Mutations at the Interface Between an Antibody Fv and an Adenylate-Forming Enzyme

Target, a class I adenylate-forming enzyme family protein from Actinomycetes (possibly one domain of it): TKDADGYYTIVDRKKDLIIRGGYNVYPREVEEILYQHPAVAEAAVIGIQHAELGEEVGAAVALKPGAEVDPEELKNFVRDRLAAYKYPRSVWLVDALPKGPTGKILRRKVERSE

Starting antibody Fv, VH and VL: VH: DVQLQESGPSLVKPSQTLSLTCSVTGDSISYGFWSWIRKFPGNRLEYMGYVDEDGNKFYNPSLKSRISITRDTSKNQYYLDLNSVTTEDTATYYCANSNGLYWGQGTLVTVSA VL: DIVLTQSPATLSVTPGNSVSLSCRASQSVKDNLHWYQQKSHESPRLLIKYASERMSGIPSRFRGRGRGTRFRLSINSVETEDFGMYFCQQDHNKSPTFGGGTKLEIK

A model of the two together, with the target as the first chain:
């Protein structure tokens, strides 16, 4: 674990890391790519329990008003821009993402609706 | 135990198609990523491409017009086809699993008239 | 399209001494940088994933560090079984690439 040099790594930061079949996937990295898509208003990337992989990458996405996009297009958008294990295999559209009192998206409250 | 084994010809003539098979035991190729990588004389490695669990493929742009990677999940095998080979394609070809933990032994393919 | 430049190309060392191998990326790969060892007539072996995570069974004398564009692999007290080729590899985007390699050889 730690820390002769005064800097440390917190080993149990599970909310900030998805481990997909031994690969590290950071939800924020995937979310940043999704925000580059012109139809996307909000996105939250989460780990989904998976029998073979431990976790799979999923994304809840709220679109901009009037926008329409196939979830497959959003998957491909990330696939074209990040390593192949990072793109979400499940993408579902939502009206709004859960938020805390400050207006920040509460990733831990996002639930798969599929 | 996961094992990968390359098979195919060791000698291919210029302009022909190089075709290799990777046979996988101990894991299903229906999950993860399954890659082809080659090592040239002079010890340079080149990542050629992969097939993912959804059947989507990535090909190295330097090979894009010549390379095809396919799979047969019922046989738990995946394949490399490299078209229009030249002597510059002489290399040791490896198959490897999705997290780099398991590699085949490698097969030397010589392209020569 | 992300170029990884490894230096030096060859590193000669007397067993027992320590070495440091460099890998520089043409653009940030964050921590998506992995180190492989390849000995003569063997397949590559993954040593370090994600810049600093040593794989199971890899001796503690191997240590990786770095983030972004600059990465190093250190080998403390080199042993005779350590000689061979070392490659860095990135998978930050959909196009994985390898560095050109560093040959570690006996001095």

Residues were numbered sequentially along each chain. The structures were modelled and the binding outcomes computed; no laboratory affinity measurement supports either.

The site on the target combined a strand (Arg20, Tyr23, Asn24, Val25), a nearby loop with Gly21, Gly22 and Tyr26, and a second loop running from Leu82 to Arg89. Glu29, Lys75, Arg79 and Asp80 lay on helices. It therefore offered aromatic rings, exposed backbone and charges of both signs.

In the starting model, VH Phe33 packed against target Ala84 and Tyr85, while VH Tyr31 lay on His50 and Glu52. The acidic VH residues Asp52, Glu53 and Asp54 faced target Arg20 and Arg89. On the other chain, VL Lys30 paired with target Glu29, VL Tyr50 reached Tyr23 and Asn24, and VL Lys94 paired with Asp80. Each mutant below was built on the baseline, meaning the best design up to that point.

1. The first mutant assessed against the target carried VH F33Y, in CDR-H1, and its predicted binding was weaker than that of the starting design, which remained the baseline. Phe33 had packed on target Ala84 and Tyr85. With Tyr33 the model gave no dependable placement of the complex, so the new contacts are unknown. The added hydroxyl may have suited this largely apolar contact poorly.

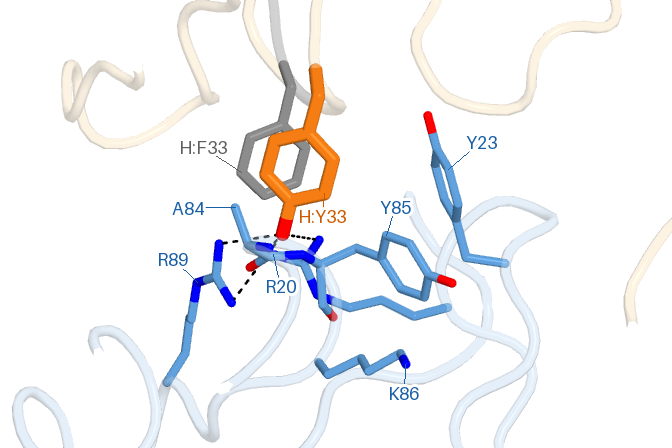
VH F33Y in close-up, with the old side chain in gray, the new one in orange and target residues including Ala84 and Tyr85 in blue. Only one of the repeated predictions is pictured each time, with dashes for its possible hydrogen bonds; the text goes by what most predictions agree on, which may be fewer bonds.

2. In simulations of the complex, the mutant with VH E53D (CDR-H2), VH N99Q (CDR-H3) and VL H92Y (CDR-L3) was predicted to bind more favorably than the baseline, and all three mutations were carried forward. Asp53 kept the salt bridges to target Arg20 and Arg89. Gln99 still touched Tyr23, and its side chain now also hydrogen-bonded to the backbone of Gly21. Tyr92 kept a backbone hydrogen bond with Ala83 but lost the one to Lys86. The longer Gln99 may have helped by reaching further, though the three effects were not separated.

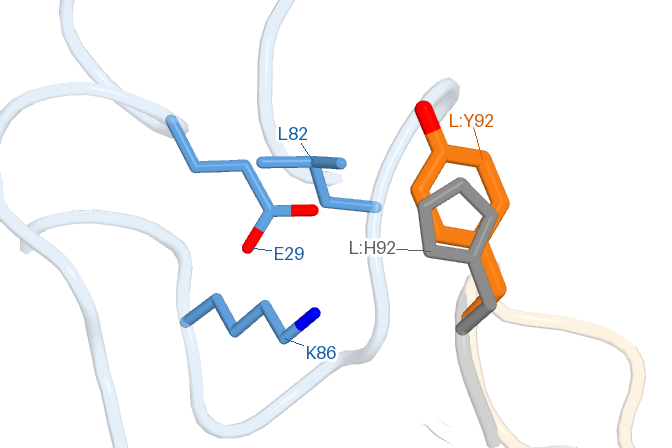
VL H92Y in close-up, with target Glu29, Leu82 and Lys86.

3. VL N32Y, in CDR-L1, was predicted to improve binding and joined the baseline. Asn32 had hydrogen-bonded to target Tyr85 and Lys86. Tyr32 instead packed on Tyr26, Tyr85 and Lys86, and its side chain hydrogen-bonded to the backbone of Asn24. Elsewhere, VL Tyr92 gained a hydrogen bond to target Glu29, while VL Lys30 lost a salt bridge to target Glu32. A plausible reason is that the large aromatic ring covered more of the target than asparagine could.

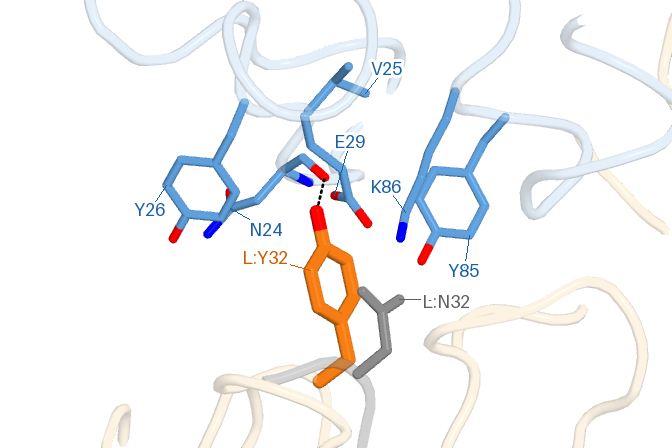
VL N32Y in close-up, with target Asn24, Tyr26, Tyr85 and Lys86 among the residues drawn.

4. The complex formed by the target and the binder bearing VH F33Y, VH Q99T, VL K30N and VL Y50T was predicted to be far looser than with the baseline, which was kept. Before the change, Gln99 reached the backbone of target Gly21 and Gly22, Lys30 paired with Glu29, and the Tyr50 side chain hydrogen-bonded to the backbone of Asn24. No reliable pose emerged for the mutant. Asparagine carries no charge to pair with Glu29, which may be part of the loss, but the four mutations cannot be ranked.

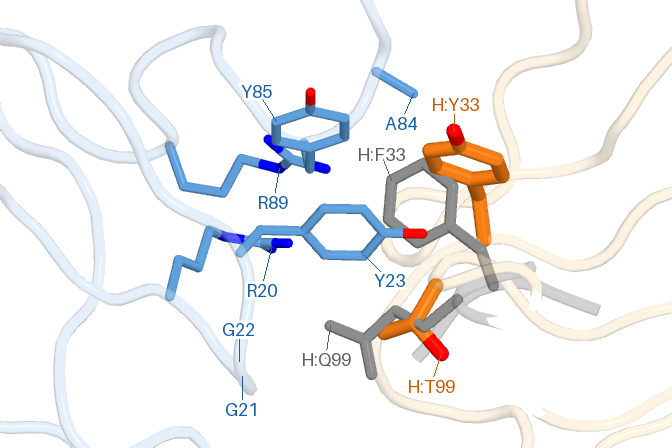
VH F33Y and VH Q99T in close-up, with target Gly21, Gly22, Tyr23, Ala84 and Tyr85 among the residues drawn.

5. The next mutant combined VH D53E, VH Q99G and VL Y32N, and its predicted binding to the target was far weaker than that of the baseline, which stood. Asp53 had bridged target Arg20 and Arg89, Gln99 had held the glycine backbone, and Tyr32 had covered Tyr26, Tyr85 and Lys86. The model could not place this mutant with confidence. Glycine has no side chain to replace the contacts of Gln99, a likely contributor, although the shares of the three mutations remain unknown.

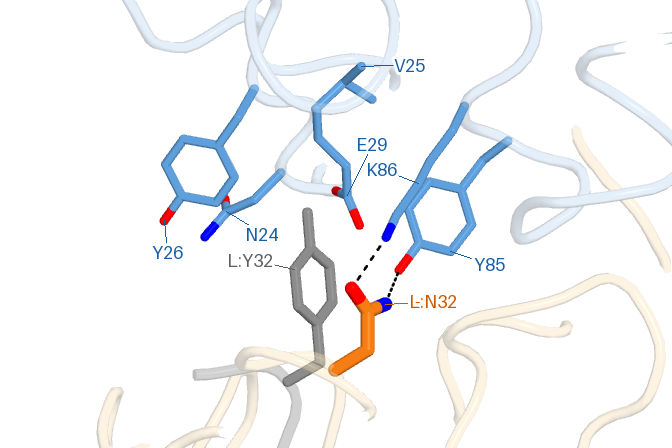
VL Y32N in close-up, with target Asn24, Tyr26, Tyr85 and Lys86 among the residues drawn.

6. In simulations of the complex, the mutant with VH F33Q, VH S98L, VL D91M and VL K94Y was predicted to bind far less favorably than the baseline, which was retained. Phe33 had packed on target Ala84 and Tyr85, Ser98 had only grazed Tyr23, Asp91 had used its backbone to hydrogen-bond to Tyr85, and Lys94 had lain on Asp80 and Leu82. The new pose was too uncertain to read. Tyrosine at VL 94 gave up a positive charge near target Asp80, one possible cost among four.

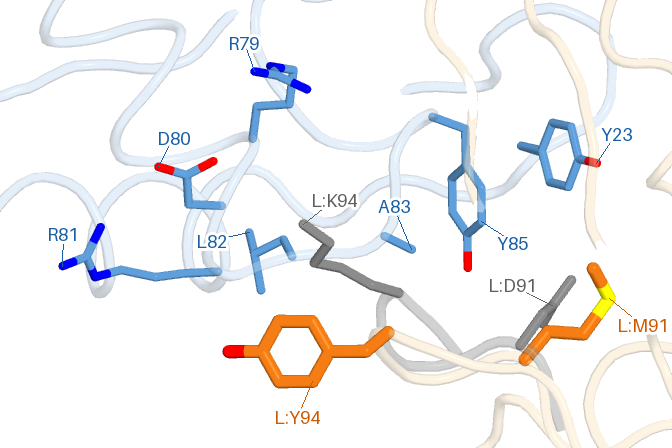
VL K94Y and VL D91M laid onto the earlier design's pose, with target Asp80, Leu82 and Tyr85 among the residues drawn.

7. VH Y31N, VH F33N, VH Y50I and VL Y32R together were predicted to weaken binding greatly, and the baseline did not change. Three VH residues were altered at once: Tyr31 had packed on target Glu52, Phe33 on Ala84 and Tyr85, and Tyr50 on Ala84. The VL mutation replaced the ring lying on Tyr26, Tyr85 and Lys86. No trustworthy pose was obtained. Polar Asn33 probably suited the Ala84 contact poorly, but nothing here isolates it.

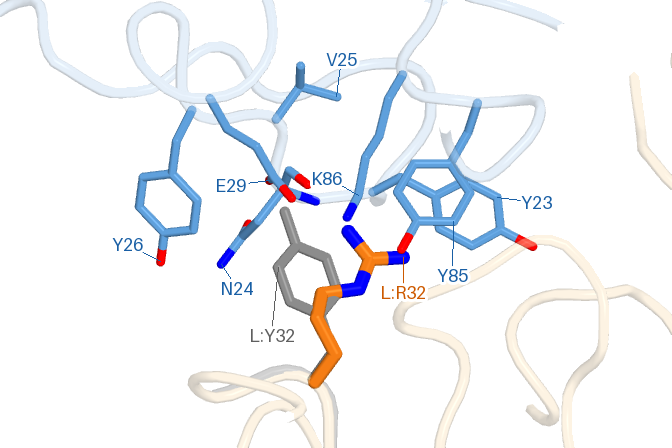
VL Y32R laid onto the earlier design's pose, with target Asn24, Tyr26, Tyr85 and Lys86 among the residues drawn.

8. The complex formed by the target and the binder bearing VH F33T alone was predicted to be far looser than with the baseline, which was kept. Phe33 had packed on target Ala84 and Tyr85; Thr33 made only slight contact with Ala84. VH Asp52 gained a hydrogen bond to Tyr87 and a salt bridge to Arg89, yet VL Tyr32 lost its hydrogen bond to the Asn24 backbone. Threonine is smaller and more polar than phenylalanine, so it probably left this contact underfilled.

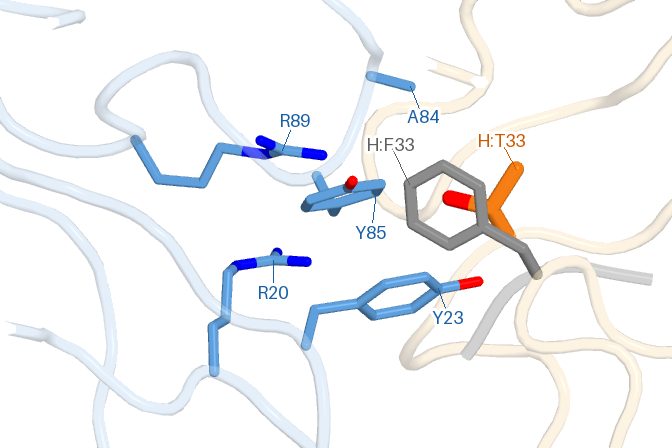
VH F33T in close-up, with target Tyr23, Ala84 and Tyr85 among the residues drawn.

9. Another mutant carried VH Y50K, VL Y32K and VL Y92R, and its predicted binding to the target was far weaker than that of the baseline, which stayed in place. Tyr50 of VH had packed on target Ala84, VL Tyr32 on Tyr26, Tyr85 and Lys86, and VL Tyr92 on Glu29. The pose was again unreliable. Lys32 would put a positive charge where a ring had lain against target Lys86, so repulsion may have contributed, but the mutations were not tested singly.

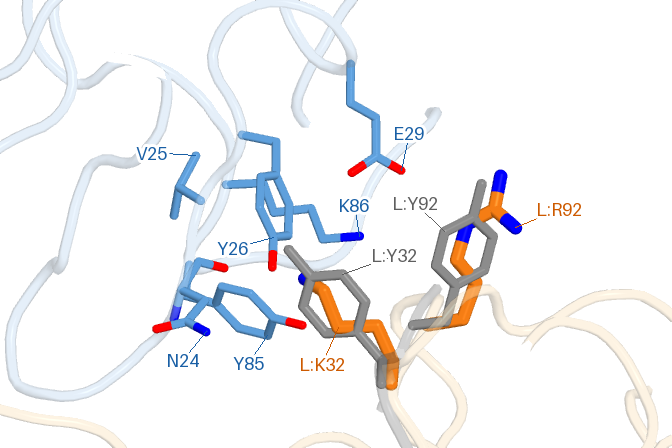
VL Y32K and VL Y92R laid onto the earlier design's pose, with target Tyr26, Glu29, Tyr85 and Lys86 among the residues drawn.

10. In simulations of the complex, the mutant with VH Y31I, VH F33I, VH N56Y and VL D91I was predicted to bind more favorably than the baseline, and all four mutations were carried forward. Ile31 packed on target Glu52 and Leu53, Ile33 kept Ala84 and Tyr85, and Tyr56 packed on Arg79. Ile91 packed on Tyr23 and Tyr85 while its backbone still hydrogen-bonded to Tyr85. An apolar side chain may suit those two rings better than aspartate did, but the gain belongs to the set.

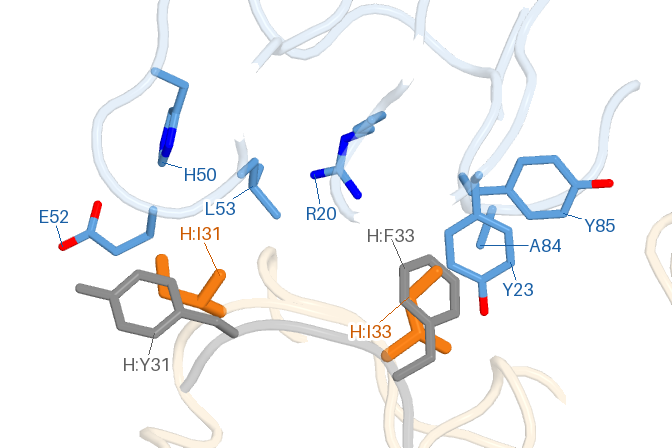
VH F33I and VH Y31I in close-up, with target Glu52, Leu53, Ala84 and Tyr85 among the residues drawn.

11. VH I33F, VL I91V and VL N93S together were predicted to weaken binding greatly, so the baseline was unchanged. Phe33 packed on target Tyr23 as well as Ala84 and Tyr85, more than Ile33 had. Val91 kept its backbone hydrogen bond to Tyr85 but lost its packing on Tyr23 and Tyr85, perhaps because valine is smaller. Ser93 only brushed Ala83, as Asn93 had. These contacts do not fully explain so large a drop, nor show which mutation caused it.

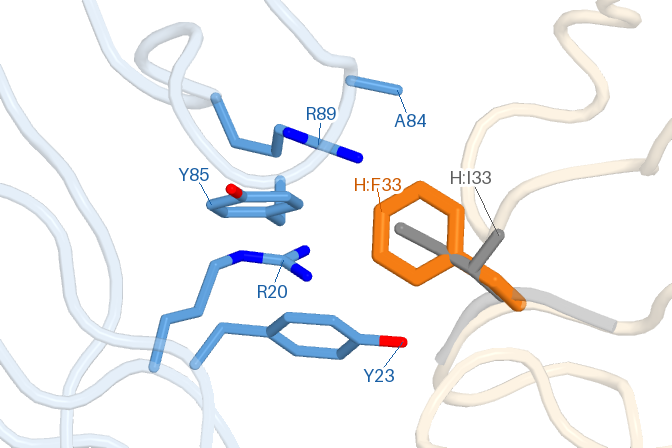
VH I33F in close-up, with target Tyr23, Ala84 and Tyr85 among the residues drawn.

12. The complex formed by the target and the binder bearing VH I33V alone was predicted to be far looser than with the baseline, which was kept. Ile33 had packed on target Ala84 and Tyr85, whereas Val33 packed only on Ala84. Valine is one carbon smaller, and that missing bulk is the likely reason Tyr85 was no longer covered.

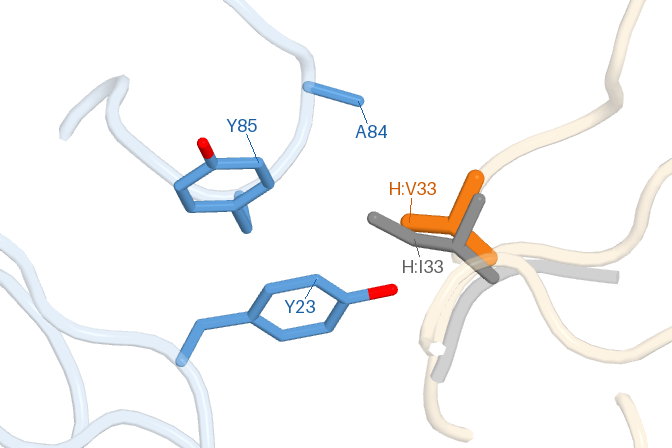
VH I33V in close-up, with target Tyr23, Ala84 and Tyr85.

13. The mutant with VH D53E alone was then assessed, and its predicted binding to the target was weaker than that of the baseline, which remained. Both side chains formed salt bridges with target Arg20 and Arg89. The longer Glu53, however, also came close to Glu56, another negative charge, and repulsion there may account for some of the loss.

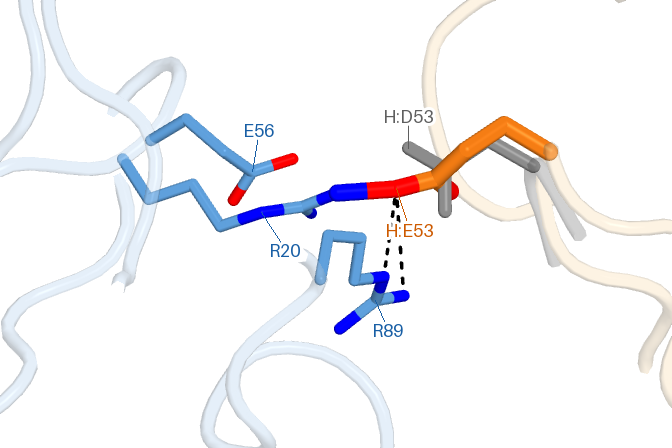
VH D53E in close-up, with target Arg20, Glu56 and Arg89.

14. In simulations of the complex, the mutant with VH I31L, VH S98E and VL Y92H was predicted to bind about as favorably as the baseline, so none of the three was adopted. Leu31 kept target Glu52 but lost Leu53. Glu98 retained the hydrogen bond to Tyr23 and also packed on it. His92 kept its backbone hydrogen bond to Lys86 and added one from its side chain. The contacts do not show why these apparent gains brought no net benefit.

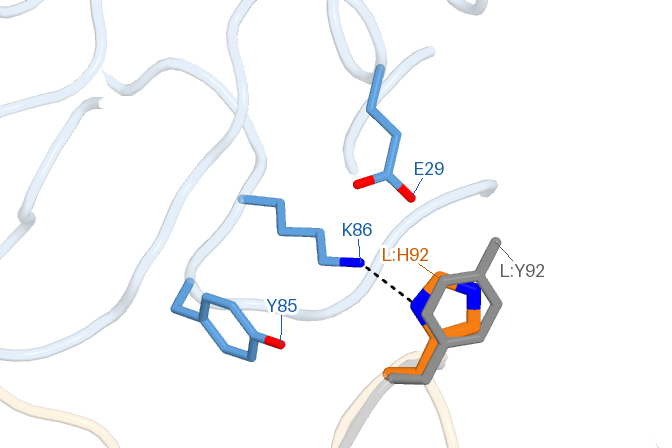
VL Y92H in close-up, with target Glu29, Tyr85 and Lys86.

15. VL Y32W alone was predicted to weaken binding, and the baseline was kept. Trp32 still packed on target Tyr26 and Lys86, but it lost the packing on Tyr85 and the side-chain hydrogen bond to the Asn24 backbone. Tryptophan is aromatic but bulkier and has no hydroxyl, so it probably could not reproduce what Tyr32 did.

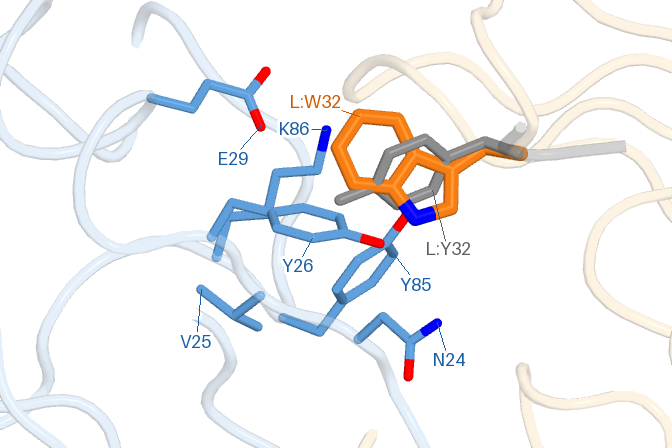
VL Y32W in close-up, with target Asn24, Tyr26, Tyr85 and Lys86 among the residues drawn.

16. The complex formed by the target and the binder bearing VH D54Y, VL Y32L and VL Y50F was predicted to be far looser than with the baseline, which stood. Tyr54 packed on target Arg89 but gave up the salt bridge of Asp54 to Lys75. Leu32 scarcely met Tyr85 and Lys86. Phe50 packed on Tyr23 but lost the hydrogen bond to the Asn24 backbone. Neither leucine nor phenylalanine has a hydroxyl, a likely part of the loss, though the three mutations were not separated.

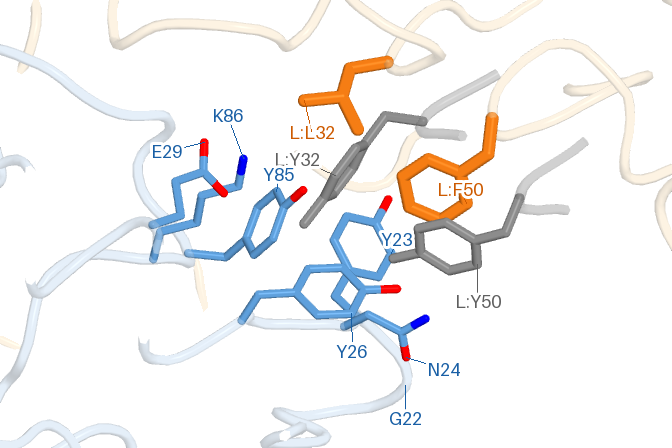
VL Y32L and VL Y50F in close-up, with target Tyr23, Asn24, Tyr26, Tyr85 and Lys86 among the residues drawn.

17. The last mutant carried VH I31L, VL Y92H and VL N93T, and its predicted binding to the target was stronger than that of the baseline, so all three mutations were adopted. Leu31 packed on target Glu52, and His92 hydrogen-bonded to Lys86 through both backbone and side chain. Thr93 only skimmed Ala83, as Asn93 had, while VH Ile33 gained packing on Tyr23. Mutant 14 shared I31L and Y92H without a gain, so the difference lay in omitting S98E, adding N93T, or both. The contacts do not say which.

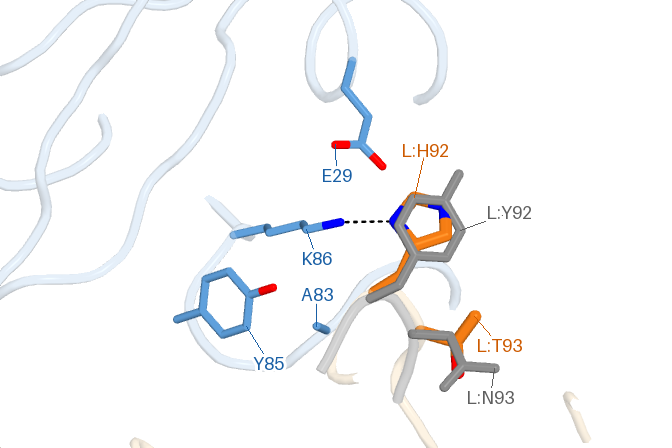
VL Y92H and VL N93T in close-up, with target Glu29, Ala83, Tyr85 and Lys86.

This last mutant was the best design overall, and its predicted binding was far stronger than that of the starting Fv. It differed from the start by Y31L, F33I, E53D, N56Y and N99Q in VH, and by N32Y, D91I and N93T in VL; VL position 92 had returned to histidine.

Final design, VH and VL: VH: DVQLQESGPSLVKPSQTLSLTCSVTGDSISLGIWSWIRKFPGNRLEYMGYVDDDGYKFYNPSLKSRISITRDTSKNQYYLDLNSVTTEDTATYYCANSQGLYWGQGTLVTVSA VL: DIVLTQSPATLSVTPGNSVSLSCRASQSVKDYLHWYQQKSHESPRLLIKYASERMSGIPSRFRGRGRGTRFRLSINSVETEDFGMYFCQQIHTKSPTFGGGTKLEIK

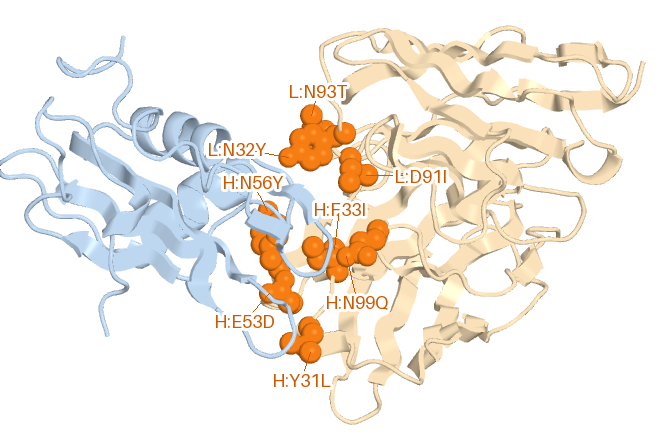
The whole final complex, with the target in pale blue, the binder in pale orange and the side chains that differ from the start as orange spheres.

What the predictions favor at this site begins with VH 33, which needs an apolar side chain large enough to cover target Ala84 and Tyr85. Isoleucine served in the final design; valine and threonine, each tested alone, were much worse, and tyrosine was worse than phenylalanine. Phenylalanine and isoleucine were never compared in isolation.

VL 32 is the other well-tested position. Tyrosine is favored there, as it combines a ring over target Tyr26, Tyr85 and Lys86 with a hydrogen bond to the Asn24 backbone. Asparagine and tryptophan were each worse in a direct comparison, and leucine, lysine and arginine appeared only in mutants that fared far worse.

At VH 53, a negative charge suits target Arg20 and Arg89, and aspartate is preferred to glutamate. Repulsion from Glu56 may not be the whole reason, because Asp53 also lay near it in the final model.

Other lessons are tentative, because the mutations came in groups. The predictions are consistent with keeping glutamine at VH 99 for the Gly21 backbone, tyrosine at VL 50 for the Asn24 backbone, an acidic residue at VH 54 for Lys75, and lysine at VL 30 and VL 94 near Glu29 and Asp80. Isoleucine at VL 91 fits between Tyr23 and Tyr85. VL 92 accepted either tyrosine or histidine within improved designs, so neither is clearly preferred.

The predictions advise against shrinking or adding polarity at VH 33, replacing the tyrosine at VL 32, and changing several contact residues at once when the aim is to learn which one matters.